# Shaping a minibinder against a Hyphomicrobium peroxiredoxin

A phenylalanine supplies the only aromatic ring at this site on peroxiredoxin from Hyphomicrobium. It belongs to a largely helical, nonpolar surface bordered by charged side chains.

Target sequence: MTQKLIIILANTDPCDGEAIGAPIVQAMVAATMSFHVEVICTGTSTKLLKSGVADKIRLKSADTRSIHDFIKEAHAAGVRFYYCSQGLDLGGLHKCDLIPECKGVVGAAHLIEAIMSPDSKVLTY

Starting minibinder, 64 residues: SSFAEEMYKAFEAALKELAKQGDEKKLIKAYKFFKSFLSEYAPDYAEEIDKLFEKLMKELFKKH

Predicted structure:
Amino acid sequence: MTQKLIIILANTDPCDGEAIGAPIVQAMVAATMSFHVEVICTGTSTKLLKSGVADKIRLKSADTRSIHDFIKEAHAAGVRFYYCSQGLDLGGLHKCDLIPECKGVVGAAHLIEAIMSPDSKVLTY
Amino acid sequence: SSFAEEMYKAFEAALKELAKQGDEKKLIKAYKFFKSFLSEYAPDYAEEIDKLFEKLMKELFKKH
Repeated sequence: MTQKLIIILANTDPCDGEAIGAPIVQAMVAATMSFHVEVICTGTSTKLLKSGVADKIRLKSADTRSIHDFIKEAHAAGVRFYYCSQGLDLGGLHKCDLIPECKGVVGAAHLIEAIMSPDSKVLTY
Repeated sequence: SSFAEEMYKAFEAALKELAKQGDEKKLIKAYKFFKSFLSEYAPDYAEEIDKLFEKLMKELFKKH
């Protein structure tokens, strides 16, 4: 039985770096413990995976590191980040628009299969 | 609780679980990763995780 942690980021506030950082840290921890970890960004949170967005989000105003730096660390730990295009931005998305740590663009079928898998535990933010 | 404290608690729980499993190699690997991360993002907790790791390694060693 493959144990999977699926973290869905749907409605994160881009002005609240700690609210974004917390689920990324949780993903990082799970990956370090050798679980299969996916972070699926959907809804308004898809913007986190677009170039230039996470670079501008800090945990604190004085921090030299960004949410993109947290994403890089989680990706290095093995976390798989996905852009979920459930009817949003379908015709306008280019590969160069996404950060390198984004593993791919997925649709509703992937999201539902991930959620409904008996091997999956799901956290939604 | 602060974000740094919540992050440290998550790392602490992970190390304790890996030690309970008796997996010395995974425990050392996780400690190195968490220590590096804490040194950058929550340095007040960097010494705290060292003390935890030392304690867990001693406990693991006693169990053989």

The structures here are modelled, and every effect on binding is a prediction rather than a measurement.

Initially, the binder's first helix sets Phe3 against that ring, target Phe70, and continues along target Val25, Val29 and Met33. Its second helix covers target Met28, Thr32 and Glu73. Each step mutates the running best, beginning with this design.

## Step 1: A14S

The predicted change in binding for A14S is a large decrease. Binder Ala14, in the first helix, rests against target Met33, whereas the serine variant cannot be placed reliably. A hydroxyl may be costly to bury against methionine without a hydrogen-bond partner. Alanine stays.

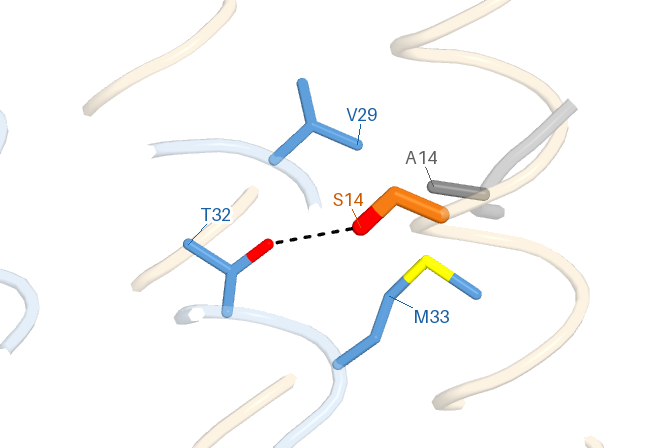
A14S beside target Val29, Thr32 and Met33, with the old side chain gray, the new one orange and target residues blue. Each close-up shows one of several predicted models, with close polar atoms joined by dashes; the description keeps to bonds found in a majority of the models.

## Step 2: F3Y

Applied to the running best, F3Y strongly disfavors predicted binding. Binder Phe3 nestles among target Glu18, Gly21, Ala22, Leu59 and Phe70. Tyrosine adds only a hydroxyl, yet leaves the binding mode uncertain, suggesting that this pocket lacks room or a partner for it. Phenylalanine remains.

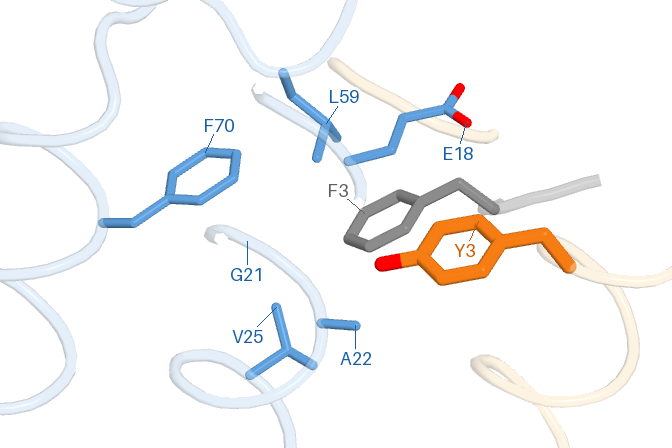
F3Y among target Glu18, Gly21, Ala22, Val25, Leu59 and Phe70.

## Step 3: F3T/K26N

For the F3T/K26N variant, the computed strength of binding shrinks sharply. Threonine removes the binder's pocket-filling ring, while asparagine replaces a second-helix lysine that only grazes target Ser34. No dependable arrangement emerges. The missing ring is the likelier cause, but the pair cannot be separated, and both are dropped.

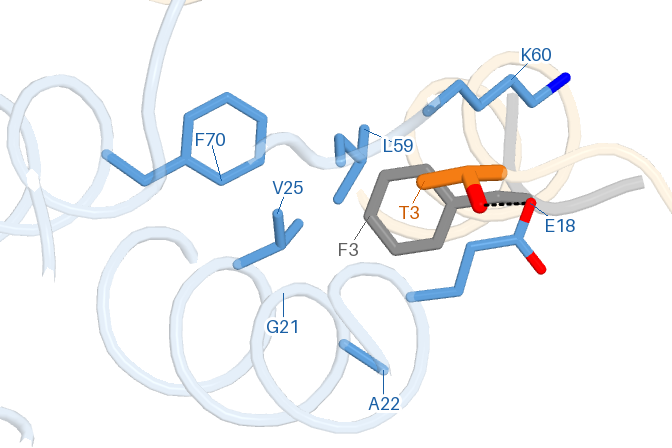
F3T with target Glu18, Leu59, Lys60 and Phe70.

## Step 4: F3R/A10M

In sum, F3R/A10M is a predicted setback. Arginine brings charge to the binder's mostly nonpolar Phe3 contact, and methionine enlarges Ala10, which just brushes target Val29. Either could interfere, but the complex is too uncertain to tell. Neither is kept.

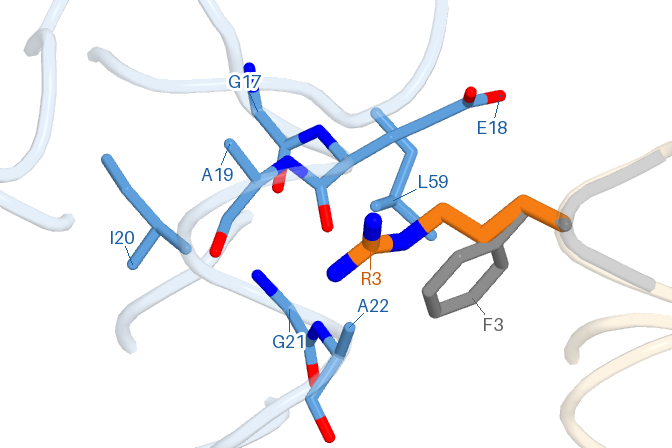
F3R, with the variant overlaid on the earlier design's pose, near target Glu18, Gly21, Ala22 and Leu59.

## Step 5: S36R/Y41H

Against the running best, the S36R/Y41H variant wins on predicted affinity. In the binder's second helix, Ser36 has no lasting target contact, but Arg36 forms a salt bridge with target Glu73. Binder Tyr41 lies against target Arg65 and Phe70; His41 instead makes a backbone hydrogen bond with Arg65, and both touches and hydrogen-bonds to Glu73.

Elsewhere, binder Phe3, Phe11 and Lys26 gain packing on target Val25, Met28 and Ser34, respectively. Giving the target's carboxylate polar partners plausibly explains the gain, though neither mutation can claim it alone. Both carry forward.

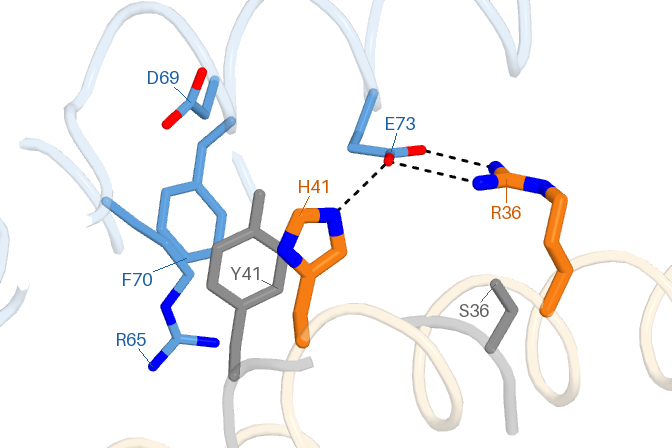
Y41H and S36R facing target Arg65, Asp69, Phe70 and Glu73.

## Step 6: F11I/F34N

With F11I/F34N, the computed change in binding is a large increase. Binder Phe11 contacts target Met28 and Val29, while Ile11 scarcely reaches Val29. On the second helix, Asn34 hydrogen-bonds to target Thr32, which Phe34 merely leans on.

Binder Leu18 also gains contact with target Met33, and binder Ala30 with Thr32. Shedding bulky rings may let the helices settle while satisfying the threonine's polar side chain. The pair joins the running best, with the credit shared.

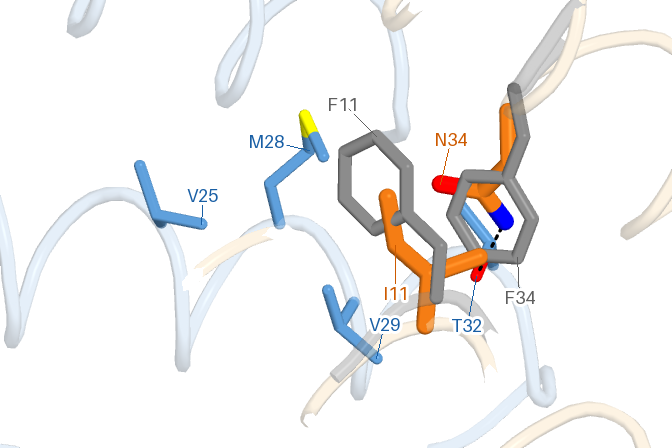
F11I and F34N beside target Val25, Met28, Val29 and Thr32.

## Step 7: M7W/F33Y

Introduced into the running best, M7W/F33Y heavily disfavors modelled binding. Binder Met7, in the first helix, touches target Val25; tryptophan also reaches Leu59 and Phe70. Binder Tyr33 retains Phe33's packing and adds hydrogen bonds to target Glu73 and Ala77.

Among other shifts, however, binder Phe3 loses target Val25, and binder His41 stops packing against Glu73. The added contacts may come at the expense of better ones. Both mutations are discarded.

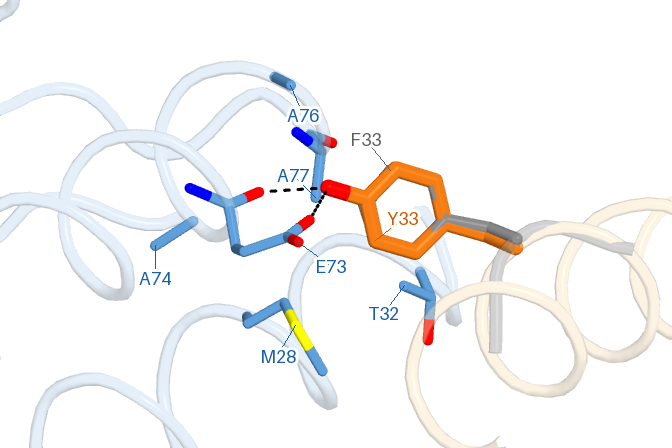
F33Y near target Met28, Thr32, Glu73, Ala76 and Ala77.

## Step 8: M7F

For the M7F variant, expected binding strength falls steeply. Binder Phe7 keeps methionine's contact with target Val25 and adds Phe70, but binder Phe3 again loses Val25. A ring here may crowd its neighbor one helical turn away. Methionine stays.

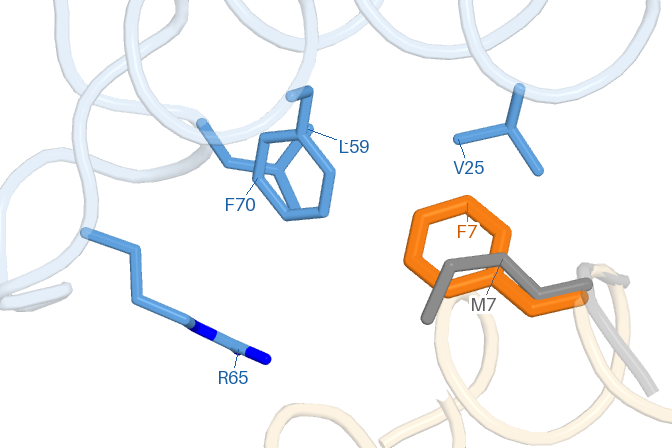
M7F with target Val25, Leu59, Arg65 and Phe70.

## Step 9: A10R/L18F

A10R/L18F amounts to a major predicted setback. Binder Ala10 skims target Val29, and binder Leu18 rests on target Met33. Enlarging both might keep the first helix from seating, but without a reliable complex this is conjecture. The running best is unchanged.

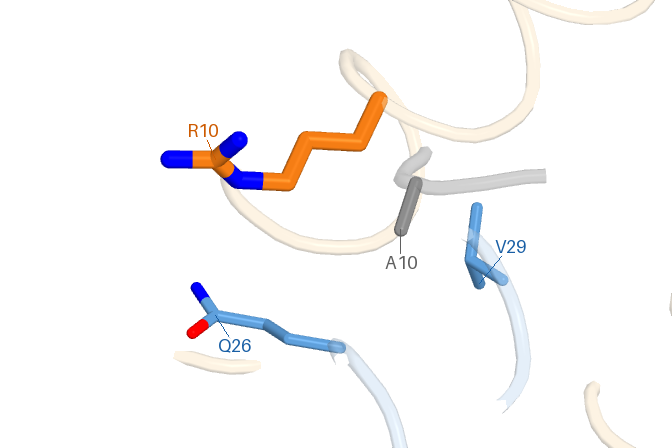
A10R beside target Gln26 and Val29.

## Step 10: M7L

Against the running best, the M7L variant loses badly on computed affinity. Leucine still touches target Val25, but binder Phe3 loses target Glu18, Gly21 and Ala22. Methionine is retained; its flexible, unbranched chain seems to accommodate Phe3 better than a branch or ring does.

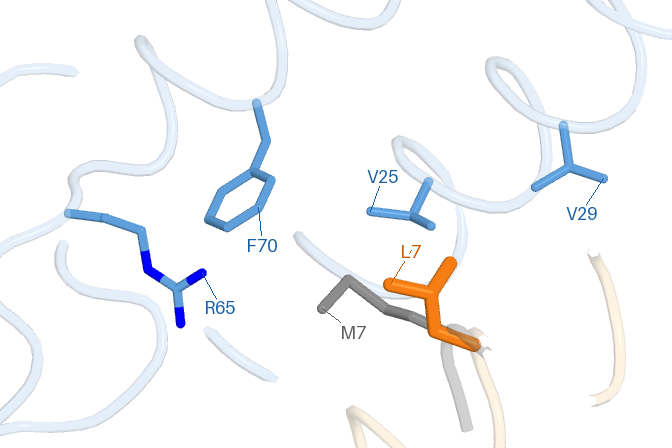
M7L near target Val25, Val29, Arg65 and Phe70.

## Step 11: A4D

The modelled change in binding for A4D is an increase. Binder Ala4, early in the first helix, has no consistent partner, whereas Asp4 forms a salt bridge with Arg65 in a target loop. This charge pairing probably helps because it costs no existing contact. Asp4 carries forward.

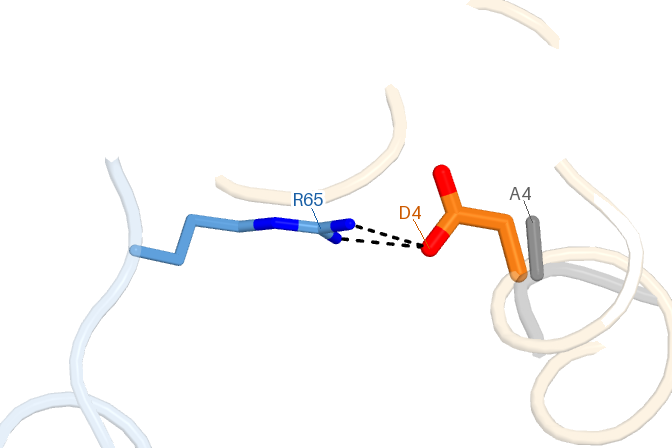
A4D next to target Arg65.

## Step 12: F3Q/L18N

Applied to the running best, F3Q/L18N greatly disfavors predicted binding. Binder Gln3 hydrogen-bonds to target Glu18 and still touches Leu59, but gives up Gly21, Ala22, Val25 and Phe70. Binder Asn18 trades leucine's packing on target Met33 for a hydrogen bond to the Thr32 backbone, while binder Ala30 and Asn34 lose their interactions with that threonine. The new bonds apparently cannot repay these losses, and the pair is dropped.

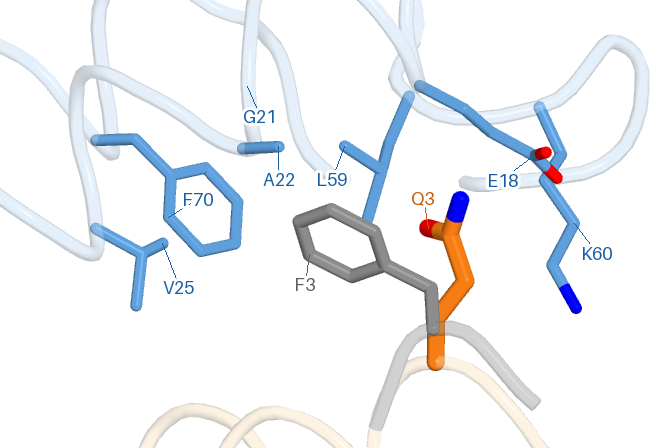
F3Q among target Glu18, Gly21, Ala22, Val25, Leu59 and Phe70.

## Step 13: E48D/K62A

For the E48D/K62A variant, predicted binding strength persists at about the same level. Both positions lie in the binder's third helix and lack stable target contacts before and after, which fits the neutral result. Neither mutation is adopted.

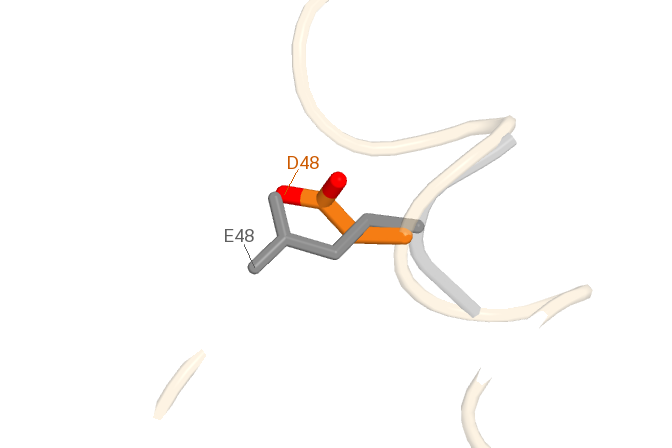
E48D, with no target residue near enough to draw.

## Step 14: F37W

Overall, F37W is a large computed setback. Binder Phe37, in the second helix, sits against target Met28, Phe70 and Glu73. Tryptophan keeps these and adds Val25, and binder Met7 gains target Ala22. Yet binder Phe3 loses Val25, and binder His41 loses its hydrogen bond to Glu73, suggesting that the larger ring displaces its neighbors. Phe37 stays.

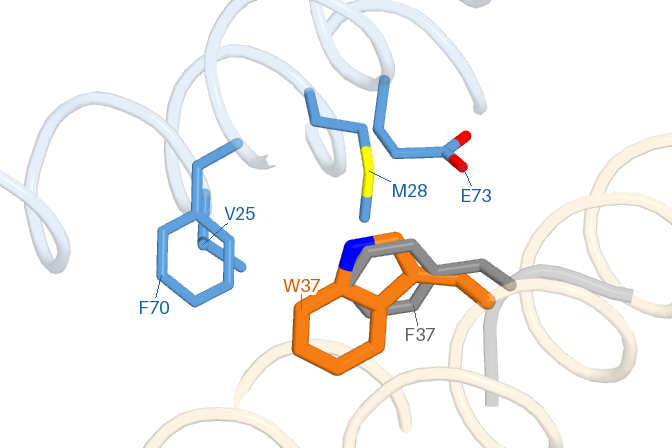
F37W against target Val25, Met28, Phe70 and Glu73.

## Step 15: F3V

Compared with the running best, the F3V variant loses on expected affinity. Binder Val3 touches target Glu18, Leu59 and Lys60, but misses Gly21, Ala22, Val25 and Phe70. Although binder Met7 picks up Phe70, valine seems too short to fill the pocket and is not kept.

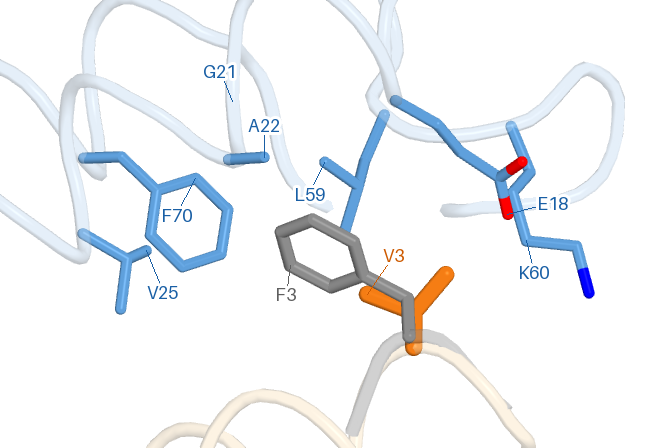
F3V with target Glu18, Val25, Leu59, Lys60 and Phe70.

## Step 16: A14D/F37L

For A14D/F37L, the predicted change in binding is a steep decrease. Aspartate puts charge where binder Ala14 meets target Met33, and leucine removes the binder ring covering target Met28, Phe70 and Glu73. Either could hurt, but no trustworthy complex shows which. Both are rejected.

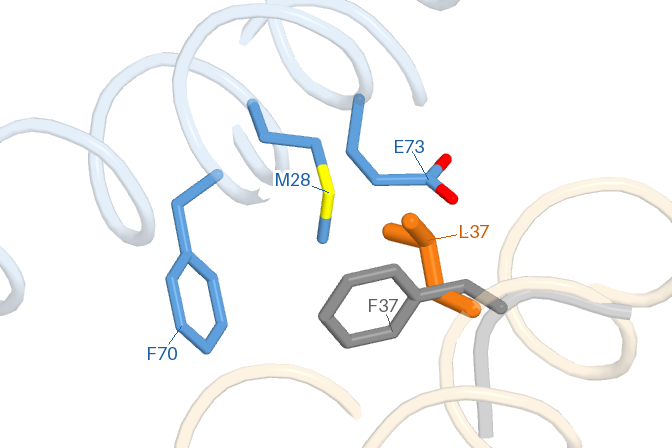
F37L, with the variant overlaid on the earlier design's pose, beside target Met28, Phe70 and Glu73.

## Step 17: A30Q/H41F

Added to the running best, A30Q/H41F strongly disfavors computed binding. Binder Gln30 keeps alanine's packing on target Thr32 and adds a hydrogen bond. Binder Phe41 retains the backbone bond with target Arg65 and spreads over Arg65, Asp69, Phe70 and Glu73, but lacks histidine's hydrogen bond to Glu73.

Binder Leu18, Lys26 and Asn34 also lose their interactions with target Met33, Ser34 and Thr32. These losses plausibly outweigh the gains, and neither mutation is kept.

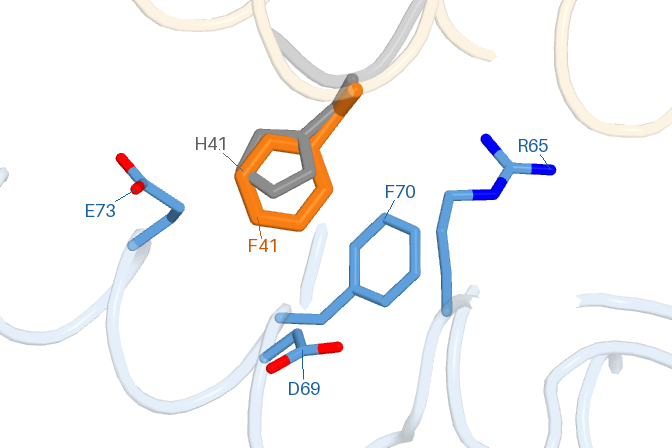
H41F facing target Arg65, Asp69, Phe70 and Glu73.

## What this target wants from a binder

The overall best design, from step 11, carries A4D/F11I/F34N/S36R/Y41H. Its interface is confidently modelled, and it is predicted to bind far better than the start.

Final sequence: SSFDEEMYKAIEAALKELAKQGDEKKLIKAYKFNKRFLSEHAPDYAEEIDKLFEKLMKELFKKH

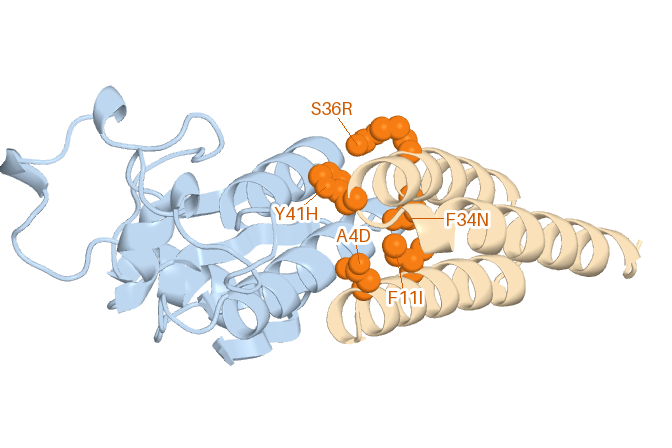
The whole final complex, with the target pale blue, the binder pale orange and side chains that differ from the start as orange spheres.

The predictions favor a closely fitted nonpolar core. That means binder Phe3 in the pocket by target Phe70, flexible Met7 on target Val25, and Phe37 rather than tryptophan over target Met28. Against target Met33, they favor the binder's small, nonpolar Ala14. Binder Leu18, Ala30 and Phe33 also look worth keeping, though each is changed only in a pair.

Around that core, the predictions favor matched polar partners: binder Asp4 for target Arg65, Arg36 with His41 for target Glu73, and Asn34 for target Thr32, accompanied by the smaller binder Ile11. They disfavor polar groups at binder positions 3 and 14, a short side chain at 3, rings or branching at 7, and bulk that gains contacts by disturbing those its neighbors already make.